The target is a DUF1987 domain-containing protein from Flavobacteriales bacterium, and the binder is a nanobody. Every effect on binding described here was computed, by scoring the interfaces of predicted structures; nothing was measured, so whether any of these designs really binds is unknown.

Target sequence: MEAINIKATRNTPAIRFDPVAHTFLLVGNSIPENAGEFYGPVISMIKDNMPALPDGTSFIFCLPYFNSSSLKAVYLLLTEIKSGMERGKKFDLVWHVEEEDDFMTEAAETFTEMTDLEFIFKTGLIEA

Starting nanobody sequence: EVQLVESGGGLVQAGGSLRLSCVASGITLSKYNNAWYRQPPGNERDWVATIFREAPIDADSVKGRFTVSRDNAKNTLYLQMNSLEPEDTATYYCWDRRANIWGQGTLVTVSS

In silico complex, binder last:
């Protein structure tokens, strides 16, 4: 899969894919005006390139805040990852939360419940 | 005592609609995230829809046909089910994440 280098803005997170390390990062606040337009290309790229993603590919999430349209978009992203894992891919899934941040903790738990994915939870914000 | 009680299930023809209700007592639903799950006969329990704070989201398996909502004044969670298909036949459960408590379920049967 080719590199992804989307810089964060005030309202959109950074999205990076490193094709050497095979690391996907989604980091920052997500309040886009059009979540489908922002997330759609990334979701399609993962879907289309799923066969080329090796075992041990890491998907790392750090979302201090997101709006309701981003909730749907991130869920759809996670369902593509889940689909690849159901077909035999072995990915590392990591969710960063801040201690004492109810939003981040509840969001990470909610995505786990909606997808049945096994996330490794880590404390502390990260930057892309 | 914390209790969730589902109602509104029944027999309906394919293409029909039902509205399920889940009345909570002993907790305030609006303070937490709440969900609907379903268990088809002979199968595992599957996620159907969630309210995350004030944001509803439904599973791909229901393809936008189901809408979860909450009436905070009545402390009641709803599931509006439209365009029902025989594959939607299941016992539907209400769940509250904080209490980690399930209702007893309400049976929905969709006939062809």
């Amino acid at each position: 899969m080719e590199a992804i280098n989307i810089k964060a803005t005030r309202n959109t997170p950074a999205i990076r894919f490193d094709p050497v390390a095979h690391t996907f990062l989604l980091v920052g606040n997500s309040i886009p005006e059009n979540a489908g337009e922002f997330y759609g290309p990334v979701i399609s790229m993962i879907k289309d390139n799923m066969p080329a993603l090796p075992d041990g590919t890491s998907f790392i999430f750090c979302l201090p805040y997101f709006n309701s349209s981003s909730l749907k978009a991130v869920y759809l992203l996670l369902t593509e990852i889940k689909s690849g894992m159901e077909r035999g891919k072995k990915f590392d899934l990591v969710w960063h939360v801040e201690e004492e941040d109810d939003f981040m903790t509840e969001a990470a738990e909610t995505f786990t419940e909606m997808t049945d994915l096994e996330f490794i939870f880590k404390t502390g914000l990260i930057e892309a | 005592e914390v209790q969730l009680v589902e109602s509104g299930g029944g027999l309906v023809q394919a293409g029909g609609s039902l509205r399920l209700s889940c009345v909570a007592s002993g907790i305030t639903l609006s303070k937490y995230n709440n969900a609907w799950y379903r268990q088809p006969p002979g199968n595992e329990r599957d996620w159907v829809a969630t309210i995350f704070r004030e944001a509803p989201i439904d599973a791909d398996s229901v393809k936008g046909r189901f809408t979860v909502s909450r009436d905070n004044a009545k402390n009641t969670l709803y599931l509006q089910m439209n365009s029902l298909e025989p594959e939607d036949t299941a016992t539907y459960y209400c769940w509250d994440r904080r209490a980690n408590i399930w209702g007893q379920g309400t049976l929905v049967t969709v006939s062809s």

Residues are numbered sequentially along each chain, not by an antibody scheme. In the starting model, the nanobody sat on a surface made mostly of target helices. One side of this surface is greasy, with Phe66, Leu71, Tyr75, Phe103 and Met114; the other carries a row of acids, Glu106, Glu109 and Glu113. From the binder's CDR2, Phe52 lay against Phe66, Phe103, Glu106, Ala107 and Thr110, Arg53 paired with Glu106 and touched Phe103, Ala55 met Ser68, and Ile57 reached Leu71, Lys72, Tyr75 and Met114. Framework Trp47 covered Tyr75 and Met114. From CDR3, Trp95 rested on Glu113, and Arg97 formed salt bridges with Glu106 and Glu109.

The first design carried D58E + R97F, in CDR2 and CDR3. These substitutions within the binding region were predicted to strongly disfavor binding to the target, so the start remained the current lead. Asp58 had only grazed the target's Lys72 and Tyr75, and Glu58 held no steady contact. Phe97 kept packing against Glu113 but lost arginine's salt bridges, and Trp95 lost its packing on Glu113. A bulky aromatic ring probably suits this acidic patch poorly.

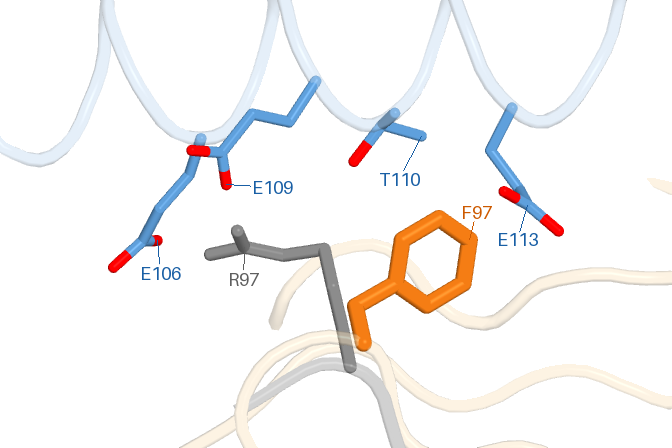
Close-up of R97F, with the old side chain in gray, the new one in orange and the target's Glu106, Glu109, Thr110 and Glu113 in blue. Dashes in these pictures mark polar contacts in a single prediction; the description keeps to bonds found in a majority of the models.

The next design changed two neighbors in CDR1, K31G + Y32R. The pair was predicted to strengthen binding to the target, and both substitutions were carried forward in a new current lead. Neither position touched the target steadily before or after. One positive charge left and another arrived next door, so the contacts do not explain the gain.

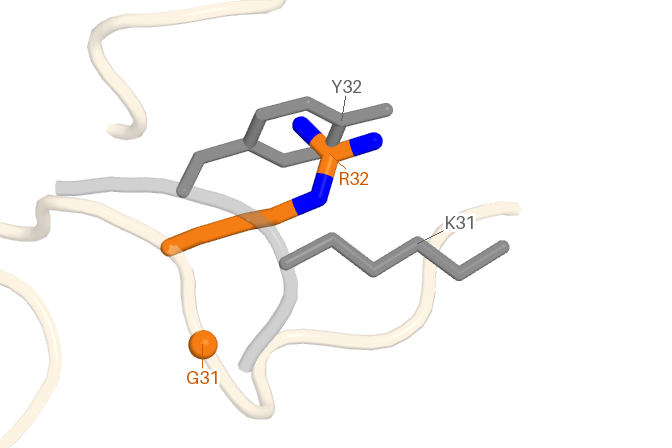
Close-up of K31G and Y32R, with no target residue close enough to be drawn.

D58K + R97Y followed. The complex between the target and this variant was predicted to bind far less tightly than the current lead, which stayed in place. Arg97 had been paired with the target's Glu109 and Glu113; with Tyr97 and Lys58, the modelled pose was too uncertain for contacts to be read. Lys58 may have been unwelcome near the target's Lys72, since like charges repel.

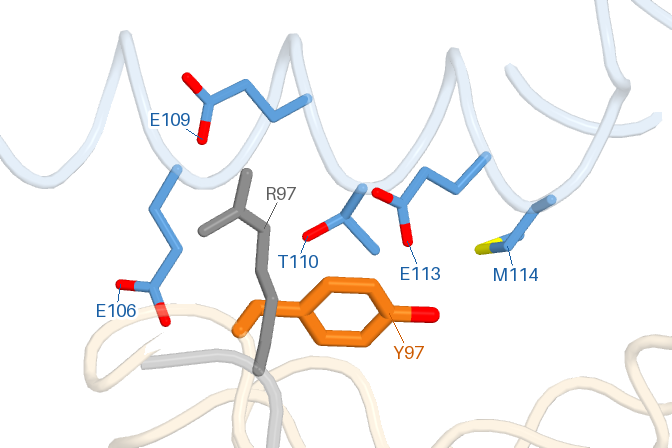
Close-up of R97Y, with the target's Glu106, Glu109, Thr110, Glu113 and Met114.

N33H + R53W altered CDR1 and CDR2. Within the binding region, this pair was predicted to disfavor binding by a wide margin, and it was dropped. Asn33 had made only light contact with Glu106 and Thr110, while Arg53 had touched Phe103 and paired with Glu106. The model gave no trustworthy placement for the replacements. Two larger rings may simply have been hard to fit, though the contacts cannot confirm it.

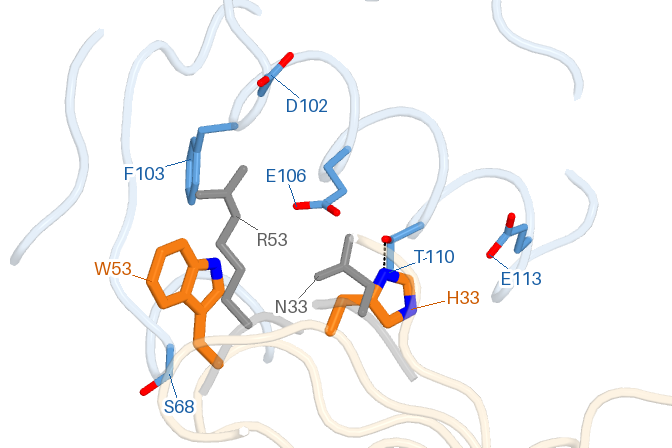
Close-up of N33H and R53W, with the target's Ser68, Asp102, Phe103, Glu106, Thr110 and Glu113.

A55T + R97S came next, and was predicted to weaken binding to the target greatly; the current lead was kept. Thr55 still packed on Ser68, but Ser97 only skimmed Glu106, Glu109 and Thr110, where arginine had formed salt bridges. Asn33 and Tyr37 gained hydrogen bonds, yet Phe52 lost its packing on Glu106 and Thr110. Serine was probably too short to fill the space at 97.

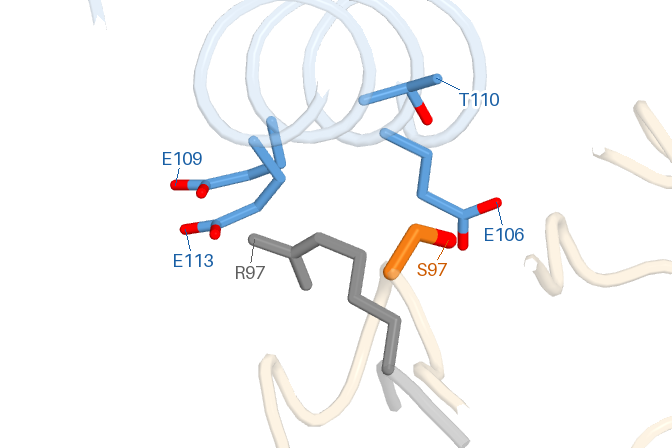
Close-up of R97S, with the target's Glu106, Glu109, Thr110 and Glu113.

F52I + A55Y changed two CDR2 residues. The complex with this variant was predicted to bind much less tightly than the current lead, which remained unchanged. Phe52 had sat at the center of the contact, against Phe66, Phe103, Glu106, Ala107 and Thr110, and Ala55 had rested on Ser68. The new pose was not reliable enough to show what replaced those contacts. Tyrosine is far larger than alanine, so crowding at 55 is one plausible cause.

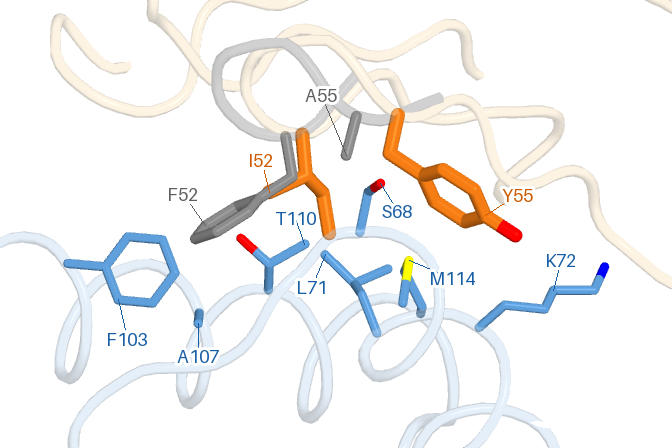
Close-up of F52I and A55Y, with the target's Ser68, Leu71, Lys72, Phe103, Ala107, Thr110 and Met114.

I57N + W95R placed polar or charged groups at two packing positions. Binding was predicted to be strongly disfavored, and neither substitution was kept. Asn57 gained a hydrogen bond to Lys72 and still touched Tyr75 and Met114, but lost Leu71. Arg95 exchanged tryptophan's packing on Glu113 for a salt bridge. The new polar contacts probably did not repay the loss of greasy surface.

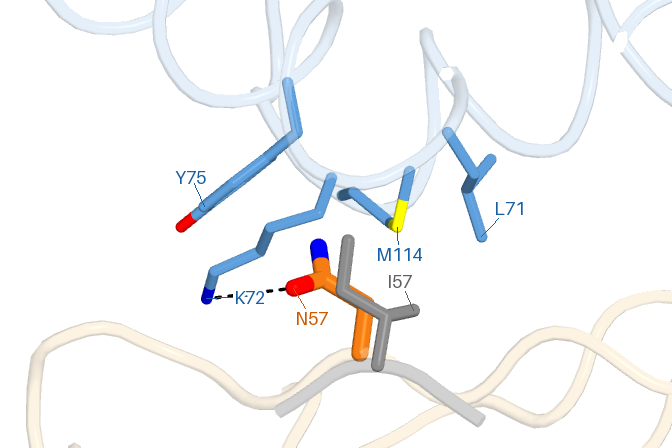
Close-up of I57N, with the target's Leu71, Lys72, Tyr75 and Met114.

F52I + D58I made two CDR2 residues isoleucine. The pair was predicted to weaken binding severely, leaving the current lead as it was. Phe52's broad contacts and Asp58's slight touch on Lys72 and Tyr75 gave way to a pose too uncertain to interpret. Isoleucine is greasy but lacks phenylalanine's flat ring, which may matter between the target's Phe66 and Phe103.

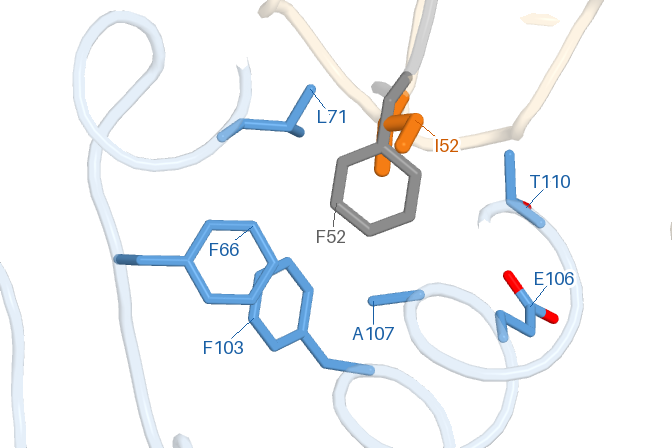
Close-up of F52I, with the target's Phe66, Leu71, Phe103, Glu106, Ala107 and Thr110.

N33S + R97L paired a CDR1 substitution with one in CDR3. The complex with this variant was predicted to bind more tightly than the current lead, and both changes were carried forward. Ser33 formed a hydrogen bond to Thr110, where asparagine had barely made contact. Leu97 gave up the salt bridges and packed on Glu106 and Glu109, while Tyr37 gained a hydrogen bond to Glu113. Leucine may have profited from burial without the cost of stripping water from a charged arginine.

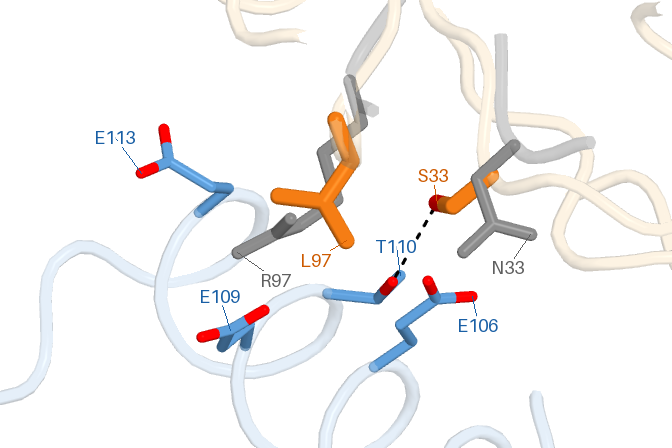
Close-up of N33S and R97L, with the target's Glu106, Glu109, Thr110 and Glu113.

R53L + N100K came next. Within the binding region, these substitutions were predicted to favor binding to the target, and both joined the current lead. Arg53 had touched only Phe103; Leu53 packed on Phe66, Asn67, Ser68, Leu71 and Phe103. Asn100 had no steady contact, whereas Lys100 formed a salt bridge with Glu109. Each new side chain plausibly matched its surroundings, greasy in one case and acidic in the other.

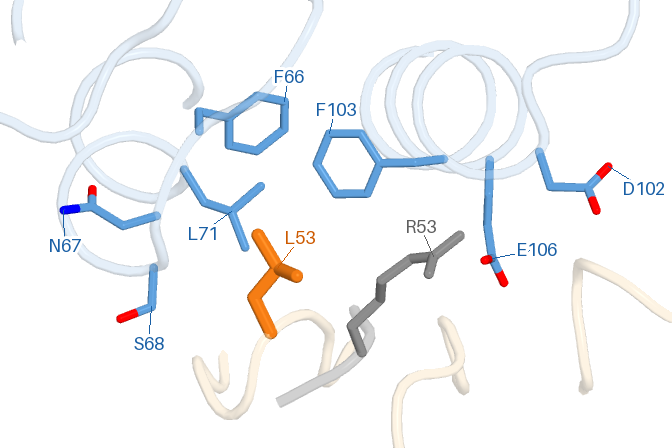
Close-up of R53L, with the target's Phe66, Asn67, Ser68, Leu71, Asp102, Phe103 and Glu106.

R32L + S33N altered adjacent CDR1 residues. This was predicted to weaken binding greatly, and the current lead stood. Leu32 packed on Phe103 and Glu106, more than Arg32 had managed. Asn33 made hydrogen bonds to Thr110 and Glu113, but serine's packing and its backbone hydrogen bond to Glu106 disappeared. The larger asparagine may have disturbed that close backbone approach.

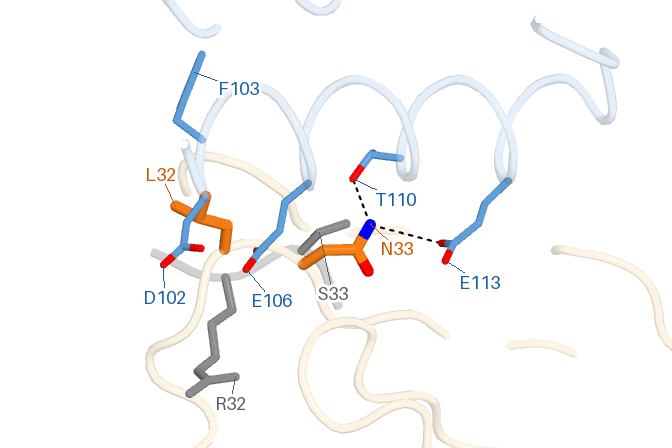
Close-up of R32L and S33N, with the target's Asp102, Phe103, Glu106, Thr110 and Glu113.

S33N + L97R followed. The complex was predicted to bind far less tightly than the current lead, so neither substitution was kept. Arg97 regained salt bridges with Glu109 and Glu113, and Asn33 kept its hydrogen bond to Thr110. The backbone bond from 33 to Glu106 was lost, as was Trp95's hydrogen bond to Glu113. Those losses may have contributed, but the contacts do not fully explain so large a drop.

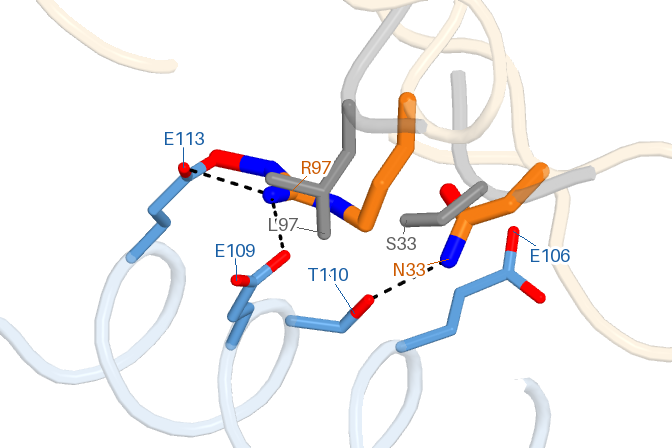
Close-up of S33N and L97R, with the target's Glu106, Glu109, Thr110 and Glu113.

L97N + K100H changed two CDR3 residues. This pair was predicted to have a roughly neutral influence on binding, and the current lead was retained. Asn97 packed less widely than leucine but formed hydrogen bonds to Glu109 and Glu113. His100 replaced lysine's salt bridge to Glu109 with a hydrogen bond. The new polar contacts may have offset what was lost.

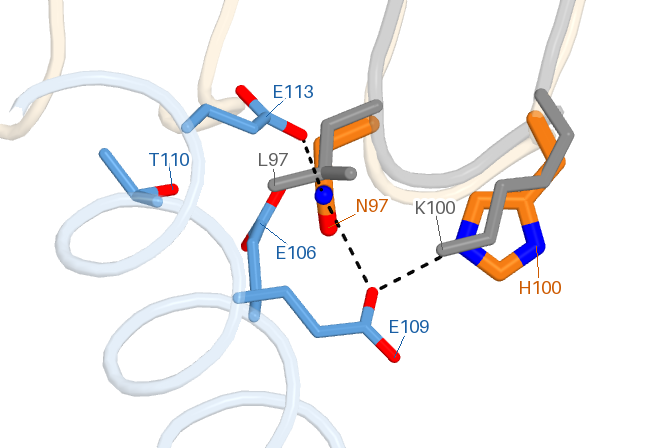
Close-up of L97N and K100H, with the target's Glu106, Glu109, Thr110 and Glu113.

G31Y + L97H was predicted to weaken binding, plainly though not drastically, and was set aside. Tyr31 brushed Glu106 much as glycine had. His97 packed on Glu106, Glu109 and Glu113 and added hydrogen bonds to the last two, but Trp95 lost its packing on Glu113. That loss may be part of the reason.

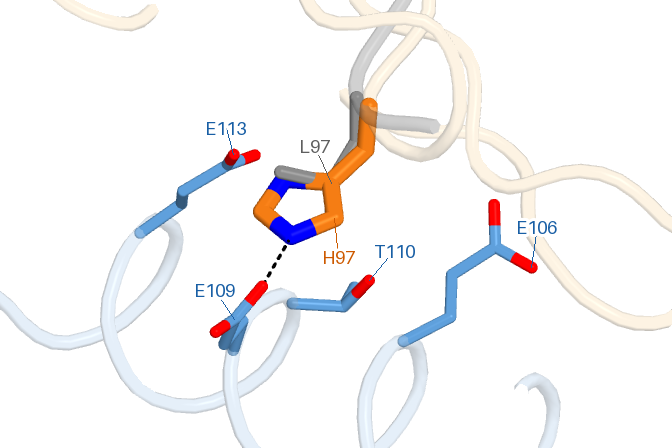
Close-up of L97H, with the target's Glu106, Glu109, Thr110 and Glu113.

S33T + L53E came next. The complex was predicted to bind much less tightly than the current lead, which was kept. Glu53 held only Phe103 of leucine's five partners, and Thr33 kept a hydrogen bond to Glu106 but lost its contacts with Thr110. A negative charge probably fits badly on a greasy patch beside the target's acids.

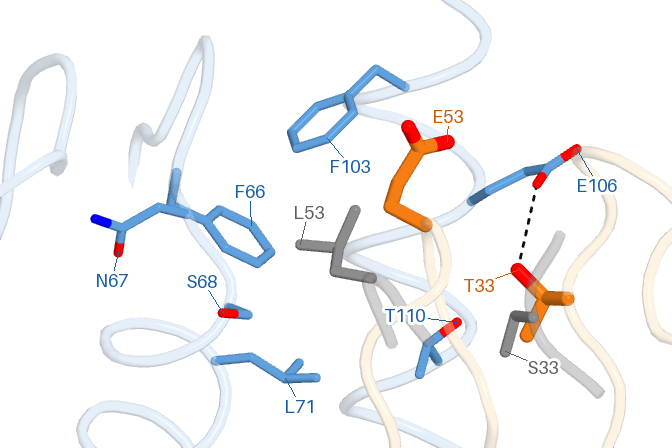
Close-up of S33T and L53E, with the target's Phe66, Asn67, Ser68, Leu71, Phe103, Glu106 and Thr110.

R32G + L97Y was predicted to strongly disfavor binding, and the current lead did not change. Arg32 had only grazed Glu106, while Leu97 had packed on Glu106, Glu109, Thr110 and Glu113. No dependable pose emerged for the new pair. Tyrosine's bulk at 97 is a possible cause.

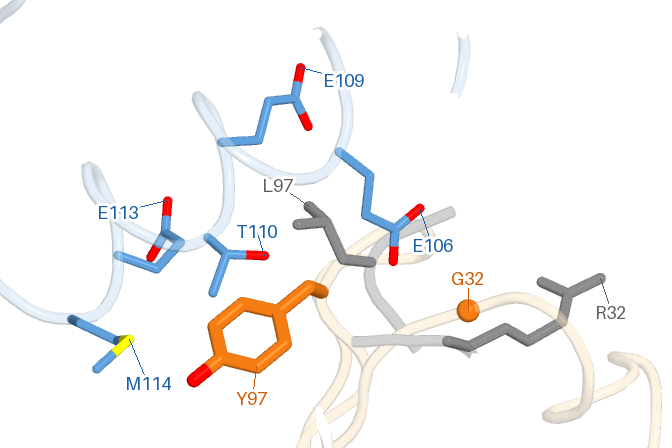
Close-up of R32G and L97Y, with the target's Glu106, Glu109, Thr110, Glu113 and Met114.

R32H + F52R was predicted to weaken binding greatly, and neither substitution was adopted. His32 touched Glu106 as lightly as arginine had. Arg52 gained a salt bridge with Glu106 and a hydrogen bond to the backbone of Phe103, but no longer packed on Phe103. Burying a charge there probably cost more than the salt bridge returned.

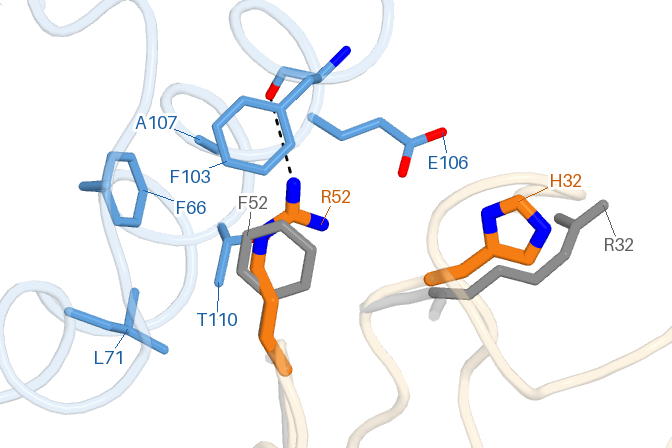
Close-up of R32H and F52R, with the target's Phe66, Leu71, Phe103, Glu106, Ala107 and Thr110.

S33N + D58Y gave a complex predicted to bind far less tightly than the current lead, which was kept. Asn33 retained its hydrogen bond to Thr110 but lost both the packing and the backbone bond to Glu106. Tyr58 touched Tyr75 as faintly as Asp58 had. The loss at 33 is the clearest clue, though the two changes were not separated.

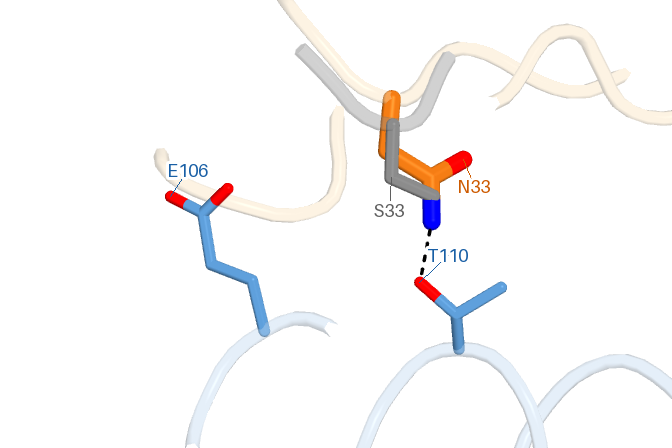
Close-up of S33N, with the target's Glu106 and Thr110.

The last design, F52H + A55N, was predicted to disfavor binding strongly and was not adopted. His52 lost Phe103 and Ala107, while Asn55 gained a hydrogen bond to the backbone of Ser68 and packed on Leu71 instead of Lys72. Histidine is more polar than phenylalanine, which probably suits this greasy center less well.

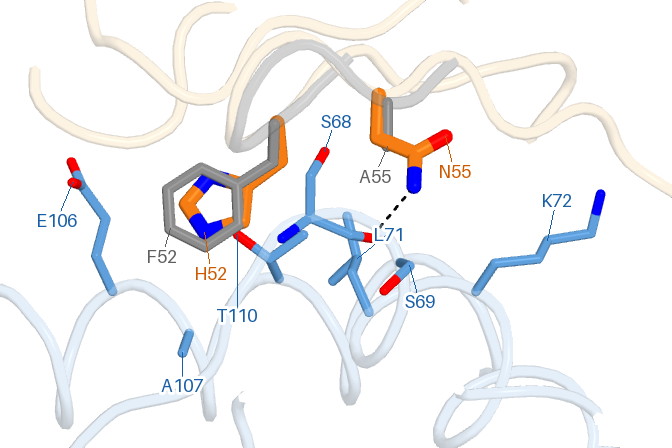
Close-up of F52H and A55N, with the target's Ser68, Ser69, Leu71, Lys72, Glu106, Ala107 and Thr110.

The overall best was therefore the current lead set by R53L + N100K, which also carried K31G, Y32R, N33S and R97L. It was predicted to bind far more tightly than the start.

Final nanobody sequence: EVQLVESGGGLVQAGGSLRLSCVASGITLSGRSNAWYRQPPGNERDWVATIFLEAPIDADSVKGRFTVSRDNAKNTLYLQMNSLEPEDTATYYCWDLRAKIWGQGTLVTVSS

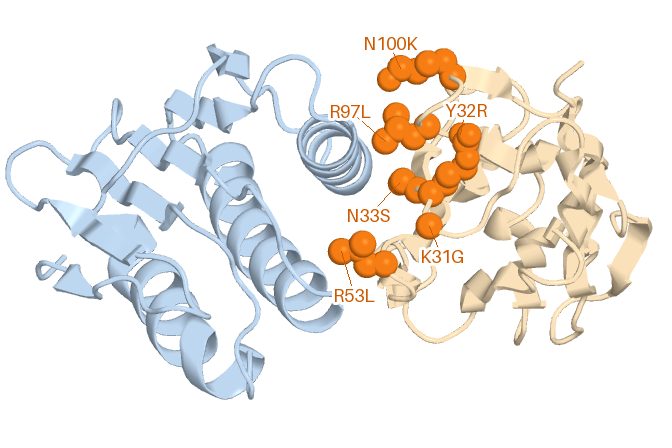
The whole final complex, with the target in pale blue, the binder in pale orange and the side chains that differ from the start as orange spheres.

What the predictions favor is a greasy CDR2 center flanked by small residues and a CDR3 that meets the acids without relying on charge alone. Phenylalanine at 52 is the anchor: isoleucine, arginine and histidine all came with large predicted losses. Leucine at 53 suits the patch around Phe66, Leu71 and Phe103, where tryptophan and glutamate fared badly. Position 55 seems to want alanine, and isoleucine at 57 and tryptophan at 95 look worth keeping, though those two were tested only together.

Serine at 33 is favored for its close contacts with Glu106 and Thr110; asparagine did poorly in three different pairings. At 97, leucine is the best supported choice, with asparagine a possible alternative alongside histidine at 100. Aromatic rings, serine and a return to arginine are best avoided there. Lysine at 100 offers a counter-charge for Glu109. Asp58 touches little, yet every design that replaced it lost ground, as did those that replaced Arg32, for reasons the contacts leave open. Because all the substitutions were made in pairs, these preferences are leads to test one at a time, not settled rules.